Scientist: A tryptophan, with its broad indole ring, sits on a helix of our target, among glutamates and arginines. The target is a DUF924 domain-containing protein from Pseudomonadota, possibly just one domain of it: MTSAIDIPEWNAVLDFWFPERCRPDFDVRSHQEYWVWRMRGGADEEIVARFTETAEAAARDELGHWADDPHGRLALIIALDQFPRSIWRDRPT

The binder is a nanobody, numbered sequentially along its chain, and it starts as: QVQLVESGGGLVQVGGSLRLSCVVSGSVSSNNVLGWYRQAPGKRREMVADIFGSGFPYYAGSVKGRFTISRDNAKKTSYLQMNNVKPEDTGVYYCRLLDDTTYWGQGTQVTVSS

Predicted starting complex, target first:
Amino acid sequence: MTSAIDIPEWNAVLDFWFPERCRPDFDVRSHQEYWVWRMRGGADEEIVARFTETAEAAARDELGHWADDPHGRLALIIALDQFPRSIWRDRPT
Amino acid sequence: QVQLVESGGGLVQVGGSLRLSCVVSGSVSSNNVLGWYRQAPGKRREMVADIFGSGFPYYAGSVKGRFTISRDNAKKTSYLQMNNVKPEDTGVYYCRLLDDTTYWGQGTQVTVSS
């Protein structure tokens, strides 16, 4: 019986993808730097470490319940579309 | 030619502190990202911290609250202050520069002993 956890499963994804959610000192310049960092693969090792299981579960259709909430749906799109680009960046097809 | 030279590694006792430095030489853009990564034997290299050109820091969850990354843009240097170190912090620590491409230092060994 679980009584203590009210945090949505997808918060970790959204807090990572939108760092301003938890970091009030995140300004326009830092946001641009964060986006460039992600675009150039700077976050790849963190994504692999933290979100591989999430991306795999999303790919297996195991996270469909996330889509019942608008924030969960956004996180699911990120897990389906964006995390695989980092997880498999160096794996040629 | 971009080069990265790490220093400050060594032996440190559990609960202790150590400060790593990385000096960048050569031409780099103002929007580069400096970072620290580490690798234990038999494991893949993992992010410890990155710091943006603006000075905004980003940490791995496992070191948040214990490690502090900083940079001095005039000296083209990044620093990693490691406090309250744990045995799992043992590994080779690499400086990384993300600029036009990714550059790596040669690494400095950190060994946490009891």
């Amino acid at each position: 019986m679980t009584s203590a956890i009210d945090i949505p499963e997808w918060n970790a994804v959204l807090d990572f993808w939108f760092p301003e959610r938890c970091r009030p000192d995140f300004d326009v310049r830092s946001h641009q730097e964060y986006w460039v960092w992600r675009m150039r693969g700077g976050a790849d090792e963190e994504i692999v470490a933290r979100f591989t299981e999430t991306a795999e579960a999303a790919a297996r259709d195991e996270l469909g319940h996330w889509a019942d909430d608008p924030h969960g749906r956004l996180a699911l799109i990120i897990a389906l579309d964006q995390f695989p680009r980092s997880i498999w960046r160096d794996r040629p097809t | 030619q971009v080069q990265l030279v790490e220093s400050g590694g060594g032996l440190v006792q559990v609960g202790g502190s150590l400060r790593l430095s990385c000096v960048v030489s050569g031409s780099v853009s103002s929007n580069n990202v400096l970072g620290w990564y580490r690798q234990a034997p038999g494991k893949r290299r993992e992010m410890v911290a990155d710091i943006f050109g603006s000075g905004f820091p980003y940490y791995a969850g496992s070191v948040k609250g214990r490690f502090t990354i900083s940079r001095d843009n005039a000296k083209k240097t990044s620093y990693l202050q490691m406090n309250n170190v744990k045995p799992e912090d043992t590994g080779v620590y690499y400086c990384r520069l993300l600029d036009d491409t990714t550059y790596w230092g040669q690494g400095t060994q950190v060994t946490v002993s009891s």

Colleague: The structures and binding effects here are all computed, not measured, and may be mistaken. Each mutant is compared with the parent sequence, meaning the best design up to that point.

Scientist: What does S54H do, in the binder's CDR2 loop?

Colleague: The starting nanobody cannot be placed reliably on the target, so Ser54 has no known partners. Histidine is predicted to weaken binding. The mutant's position is uncertain too, so any role for the bulkier ring is a guess.

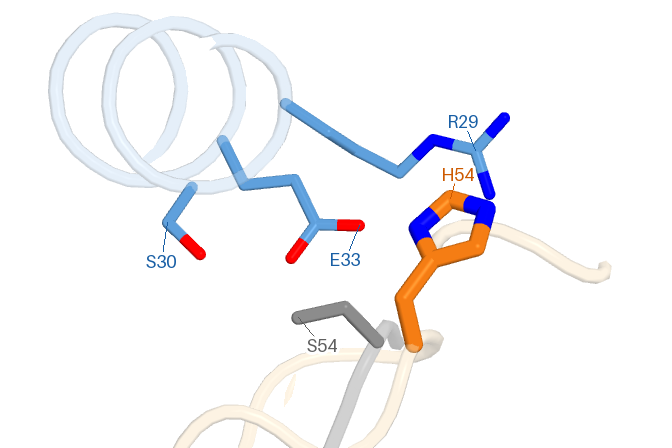
S54H near target Arg29, Ser30 and Glu33, with the old side chain in gray, the new one in orange and target residues in blue. These views use one predicted model apiece and draw its polar contacts as dashes; the text goes by what most predictions agree on, which may be fewer bonds.

Scientist: And R96Y, in CDR3?

Colleague: Arg96 likewise has no contacts we can trust. The predicted effect is negative. Tyrosine swaps a flexible positive side chain for a neutral ring, but no clear binding mode emerges to explain the loss.

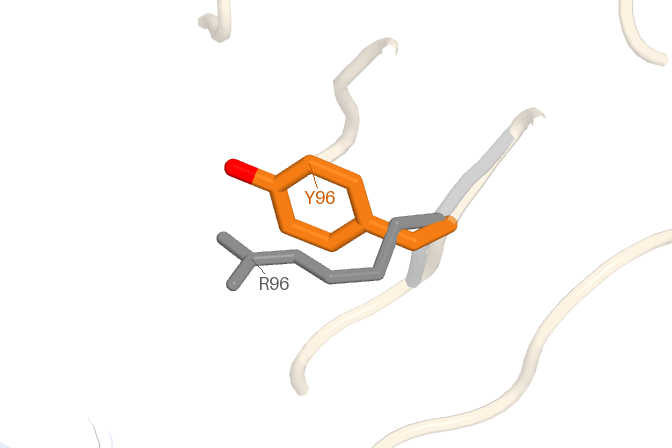
R96Y, with the old binder laid onto the new pose and no target residue close enough to draw.

Scientist: How about Y58I, in CDR2?

Colleague: What Tyr58 touches is unresolved. Predicted binding stays about the same with isoleucine, and the placement remains doubtful. The tyrosine ring seems to offer little advantage over a branched hydrocarbon. The parent sequence stays.

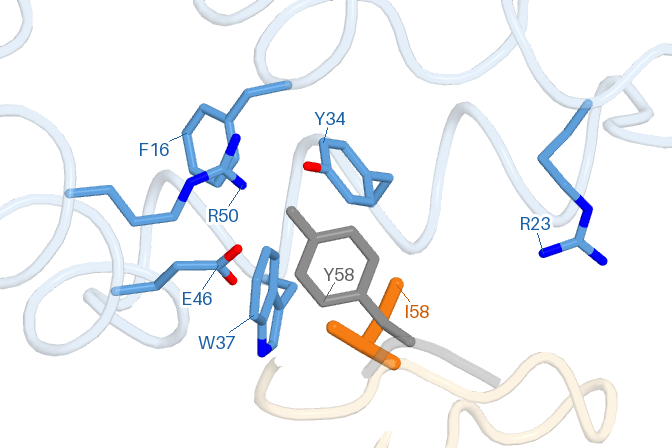
Y58I with target Arg23, Tyr34, Trp37 and Glu46 among the residues drawn.

Scientist: What happens with F52L, in the same loop?

Colleague: Phe52 has no assignable partners in the parent sequence. The modelled interaction gets weaker, and the mutant finds no definite position. Leucine is still hydrophobic, so ring shape or size may matter here.

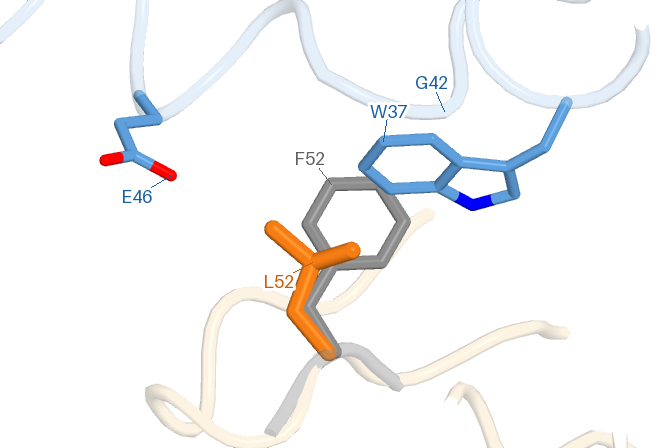
F52L with target Trp37, Gly42 and Glu46, the old binder laid onto the new pose.

Scientist: And the loop's other phenylalanine, with F56V?

Colleague: The surroundings of Phe56 are also uncertain. Valine is predicted to impair binding. No dependable contacts appear, though a much shorter side chain would offer less surface to bury.

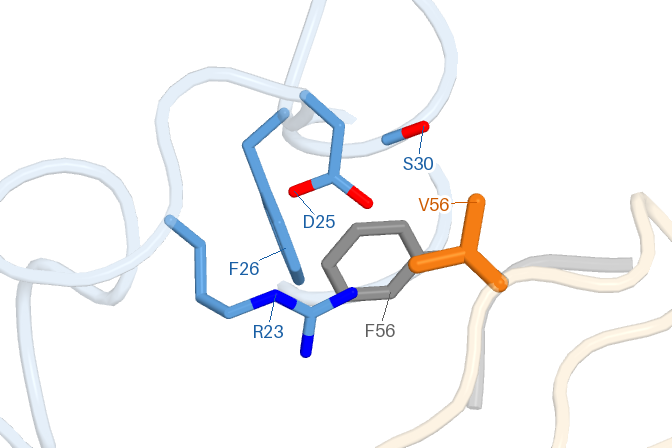
F56V beside target Arg23, Asp25, Phe26 and Ser30.

Scientist: What about D50I, at the start of CDR2?

Colleague: Asp50 cannot be tied to any target residue. Predicted binding is essentially unchanged. Ile50 does rest against the target's Trp37, a natural partner for a hydrophobic side chain, but that contact brings no net gain, and the mutation is not carried forward.

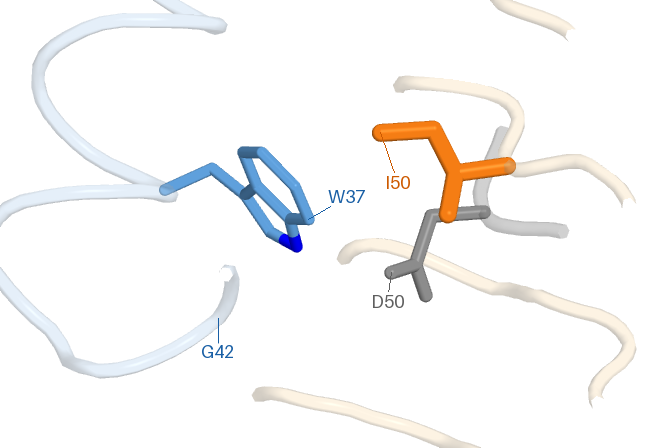
D50I with target Trp37 and Gly42.

Scientist: How does S54T fare?

Colleague: Ser54, still without defined contacts, gives way to a residue that keeps the hydroxyl and adds a methyl. The predicted effect is negative, with the complex unresolved. Histidine and threonine are both larger than serine, which suggests that room is limited.

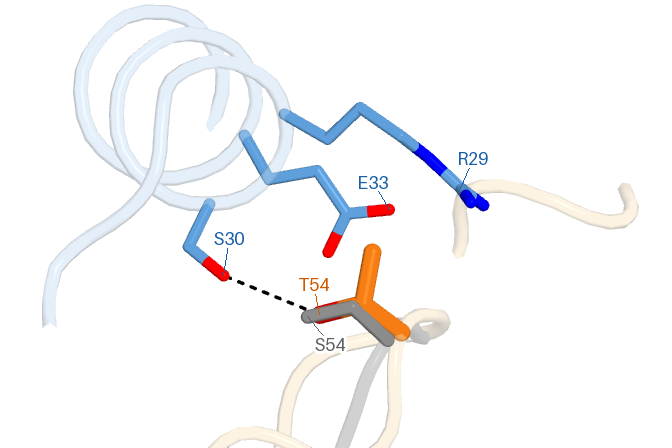
S54T near target Arg29, Ser30 and Glu33.

Scientist: What if a side chain goes altogether, as in F52G?

Colleague: The partners of Phe52 remain unknown. Glycine is predicted to weaken binding, and the mutant has no trustworthy placement. Losing the ring removes packing surface and may loosen the loop.

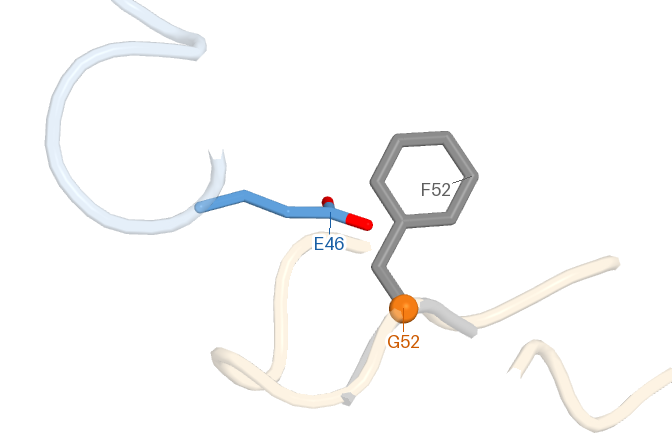
F52G with target Glu46, the old binder laid onto the new pose.

Scientist: And F56N?

Colleague: This replaces Phe56, whose neighbours are unsettled, with a small polar amide. The modelled interaction gets weaker. There are no firm new contacts to inspect, but together with valine, it suggests that this position benefits from a large ring.

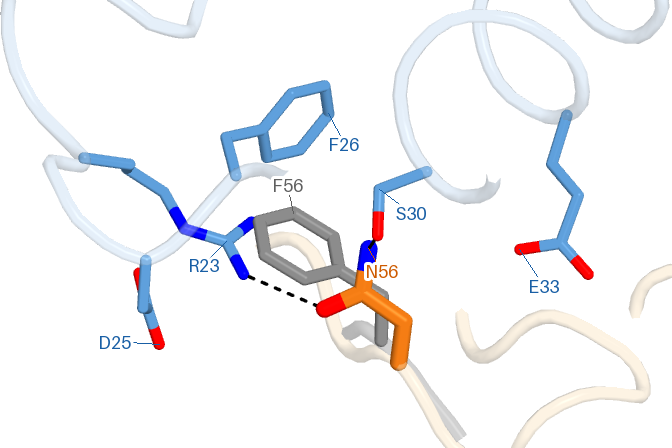
F56N beside target Arg23, Asp25, Phe26, Ser30 and Glu33.

Scientist: What does F52W give?

Colleague: Phe52, with no established contacts, becomes a larger aromatic. That is predicted to impair binding, and the orientation stays ambiguous. Aromatic character alone seems insufficient, perhaps because the position needs a particular size.

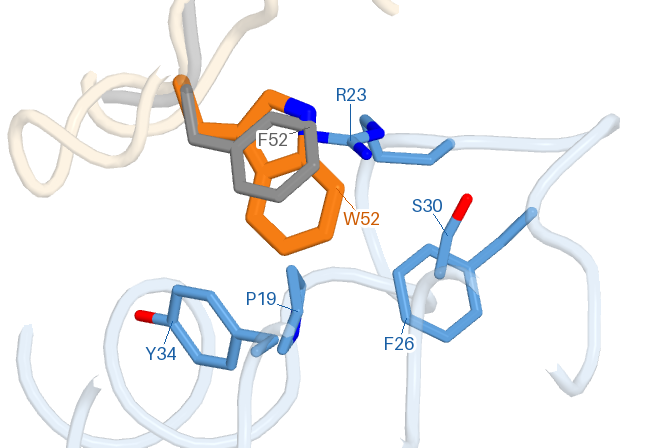
F52W with target Pro19, Arg23, Phe26, Ser30 and Tyr34, the old binder laid onto the new pose.

Scientist: Back in CDR3, what about R96Q?

Colleague: We cannot say what Arg96 reaches. With glutamine the predicted effect is negative, and no reliable interface forms. Glutamine and tyrosine both lack arginine's charge and guanidinium group, so either feature could be useful.

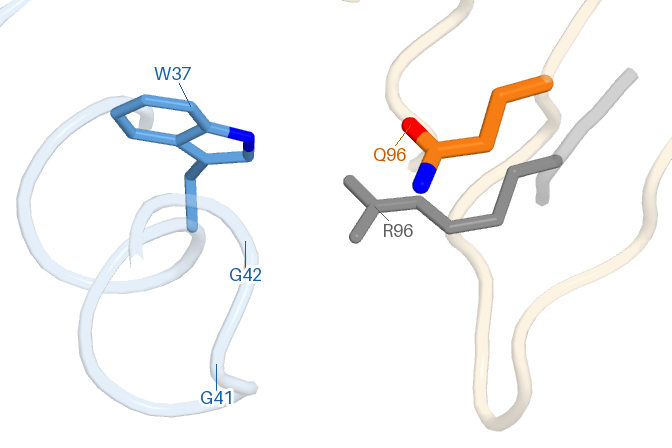
R96Q near target Trp37, Gly41 and Gly42.

Scientist: How does F52K compare?

Colleague: Here the ring of Phe52, its partners still undetermined, is traded for a flexible, charged chain. Lysine is predicted to weaken binding. The model gives it no secure contacts, and positive charge apparently cannot stand in for the ring.

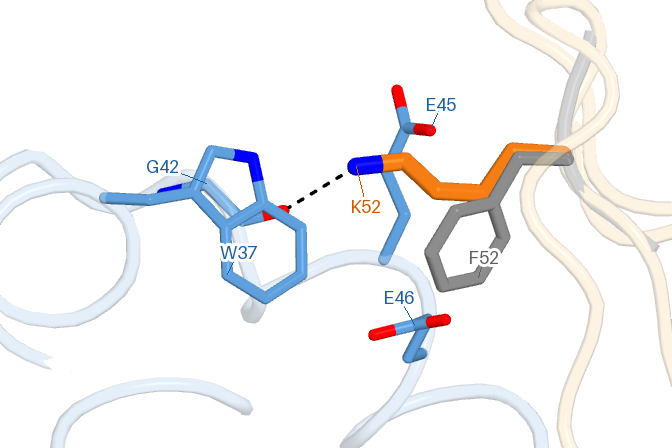
F52K with target Trp37, Gly42, Glu45 and Glu46, the old binder laid onto the new pose.

Scientist: And V33L, in CDR1?

Colleague: The binder's Val33 has no clear contacts in the parent sequence. The modelled interaction gets weaker with leucine. Its extra length might fit poorly, but the mutant's placement is too uncertain to tell.

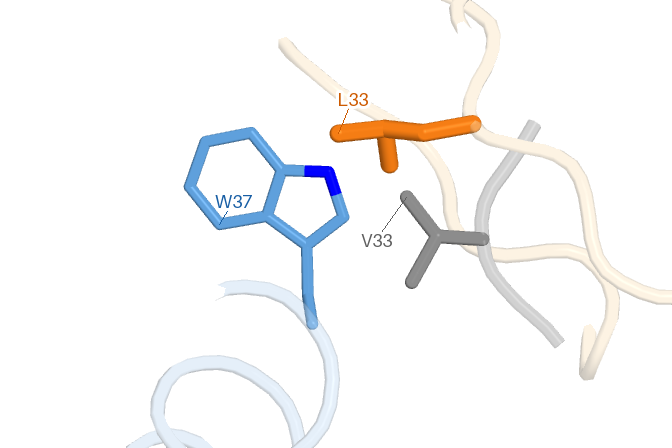
V33L next to target Trp37.

Scientist: What does Y58H do?

Colleague: Tyr58 has no identifiable partners. Histidine is predicted to improve binding, and the nanobody now takes a well-defined position. His58 lies against the target's Trp37 and Glu46 and forms a hydrogen bond with Glu46. A compact ring with a hydrogen-bond donor plausibly suits this spot: isoleucine has no such donor, and tyrosine holds its own farther out. This mutant becomes the parent sequence.

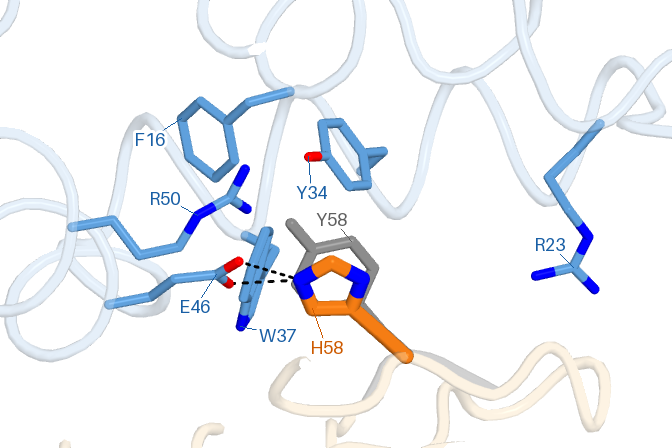
Y58H with target Arg23, Tyr34, Trp37 and Glu46 among the residues drawn.

Scientist: On that background, what about F52Y?

Colleague: In the new parent sequence, Phe52 nestles against the target's Glu33, Tyr34 and Trp37. Adding a hydroxyl is predicted to impair binding severely, and the defined binding mode is lost. The hydroxyl may crowd the helix or be buried without a partner. With leucine, glycine, tryptophan and lysine also unfavorable on the earlier background, a close fit to the plain phenyl ring is the likely explanation.

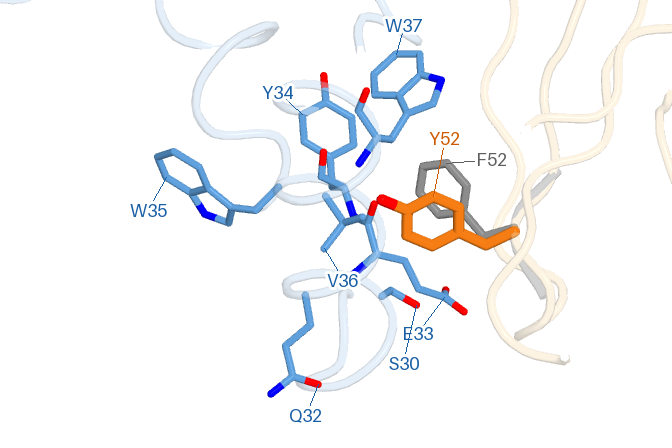
F52Y with target residues including Glu33, Tyr34 and Trp37, the mutant laid onto the earlier design's pose.

Scientist: And P57A, also in CDR2?

Colleague: Pro57 only grazes the target's Arg23. Alanine is predicted to strengthen binding greatly. The backbone of Ala57 makes a hydrogen bond with Arg23, and elsewhere the binder's Asp50 comes to rest on Trp37. Removing proline's constraint probably lets the loop settle closer to the target. The parent sequence now carries both Y58H and P57A.

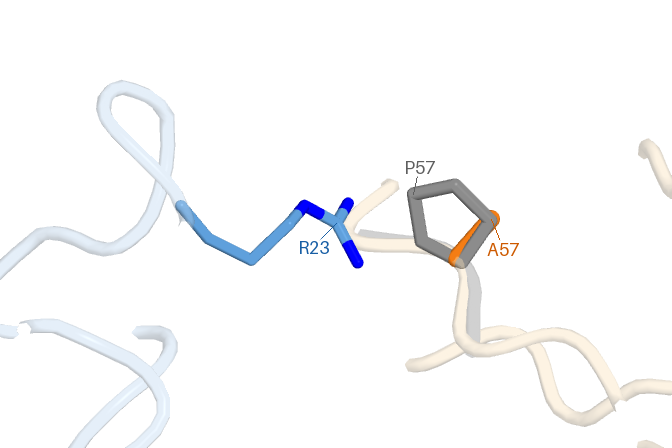
P57A beside target Arg23.

Scientist: What happens with G53P?

Colleague: The binder's Gly53 makes a backbone hydrogen bond to the target's Glu33. With proline, the modelled interaction gets stronger. That bond is gone, but the proline ring sits against Glu33, and Leu98 in CDR3 gains contact with the target's Gly42. Added packing and a stiffer turn may outweigh the lost bond. This mutation is kept.

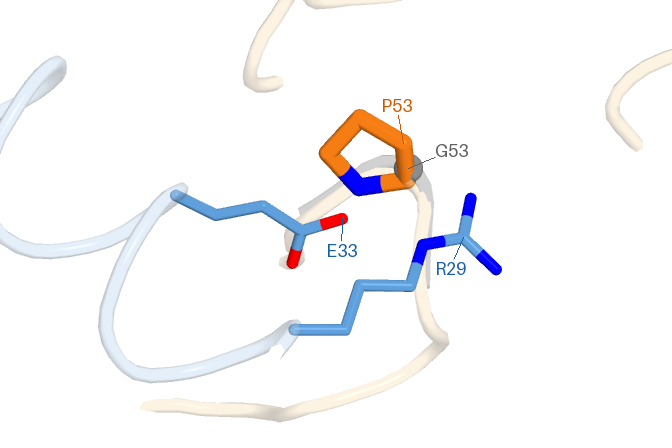
G53P near target Arg29 and Glu33.

Scientist: So which design is best overall?

Colleague: The one combining Y58H, P57A and G53P, all in CDR2. It is predicted to bind far more strongly than the starting nanobody, with a confidently modelled interface: QVQLVESGGGLVQVGGSLRLSCVVSGSVSSNNVLGWYRQAPGKRREMVADIFPSGFAHYAGSVKGRFTISRDNAKKTSYLQMNNVKPEDTGVYYCRLLDDTTYWGQGTQVTVSS

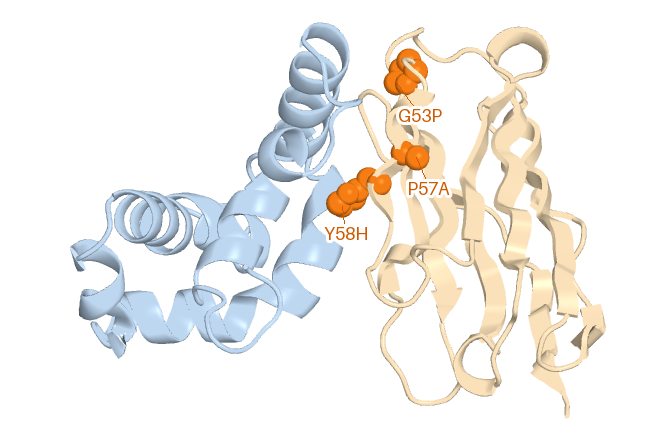
The whole final complex, with the target in pale blue, the binder in pale orange and the side chains that differ from the start as orange spheres.

Scientist: What does this target want from a binder?

Colleague: The predictions favor surrounding the target's Trp37, which the binder does with Val33, Asp50, Phe52, His58 and Leu98. Within that group, they favor phenylalanine at 52 and histidine at 58, which also bonds to the target's Glu46. The binder's Phe56 supplies another broad ring, spread across target Arg23, Asp25, Phe26, Ser30 and Tyr34. Ser54 offers a small side chain that hydrogen-bonds to Glu33. Proline's effect depends on its place: it is favored at 53, against Glu33, while 57 does better as alanine, its backbone meeting Arg23.

Charged residues complete the modelled interface. The binder's Arg96 bonds to the backbone of target Gly42, and Asp99 and Asp100 form salt bridges with target Arg40. In the framework, Arg45 pairs with target Glu45, which Tyr37 also touches, and Met47 lies against Glu46. Of these binder positions, only 96 is tested by mutation.

The predictions argue against enlarging the binder's Val33 or Ser54, shrinking Phe56, or making Arg96 neutral, although those comparisons come from poorly defined complexes. Above all, they favor leaving Phe52 alone, since even an added hydroxyl carries a large predicted cost.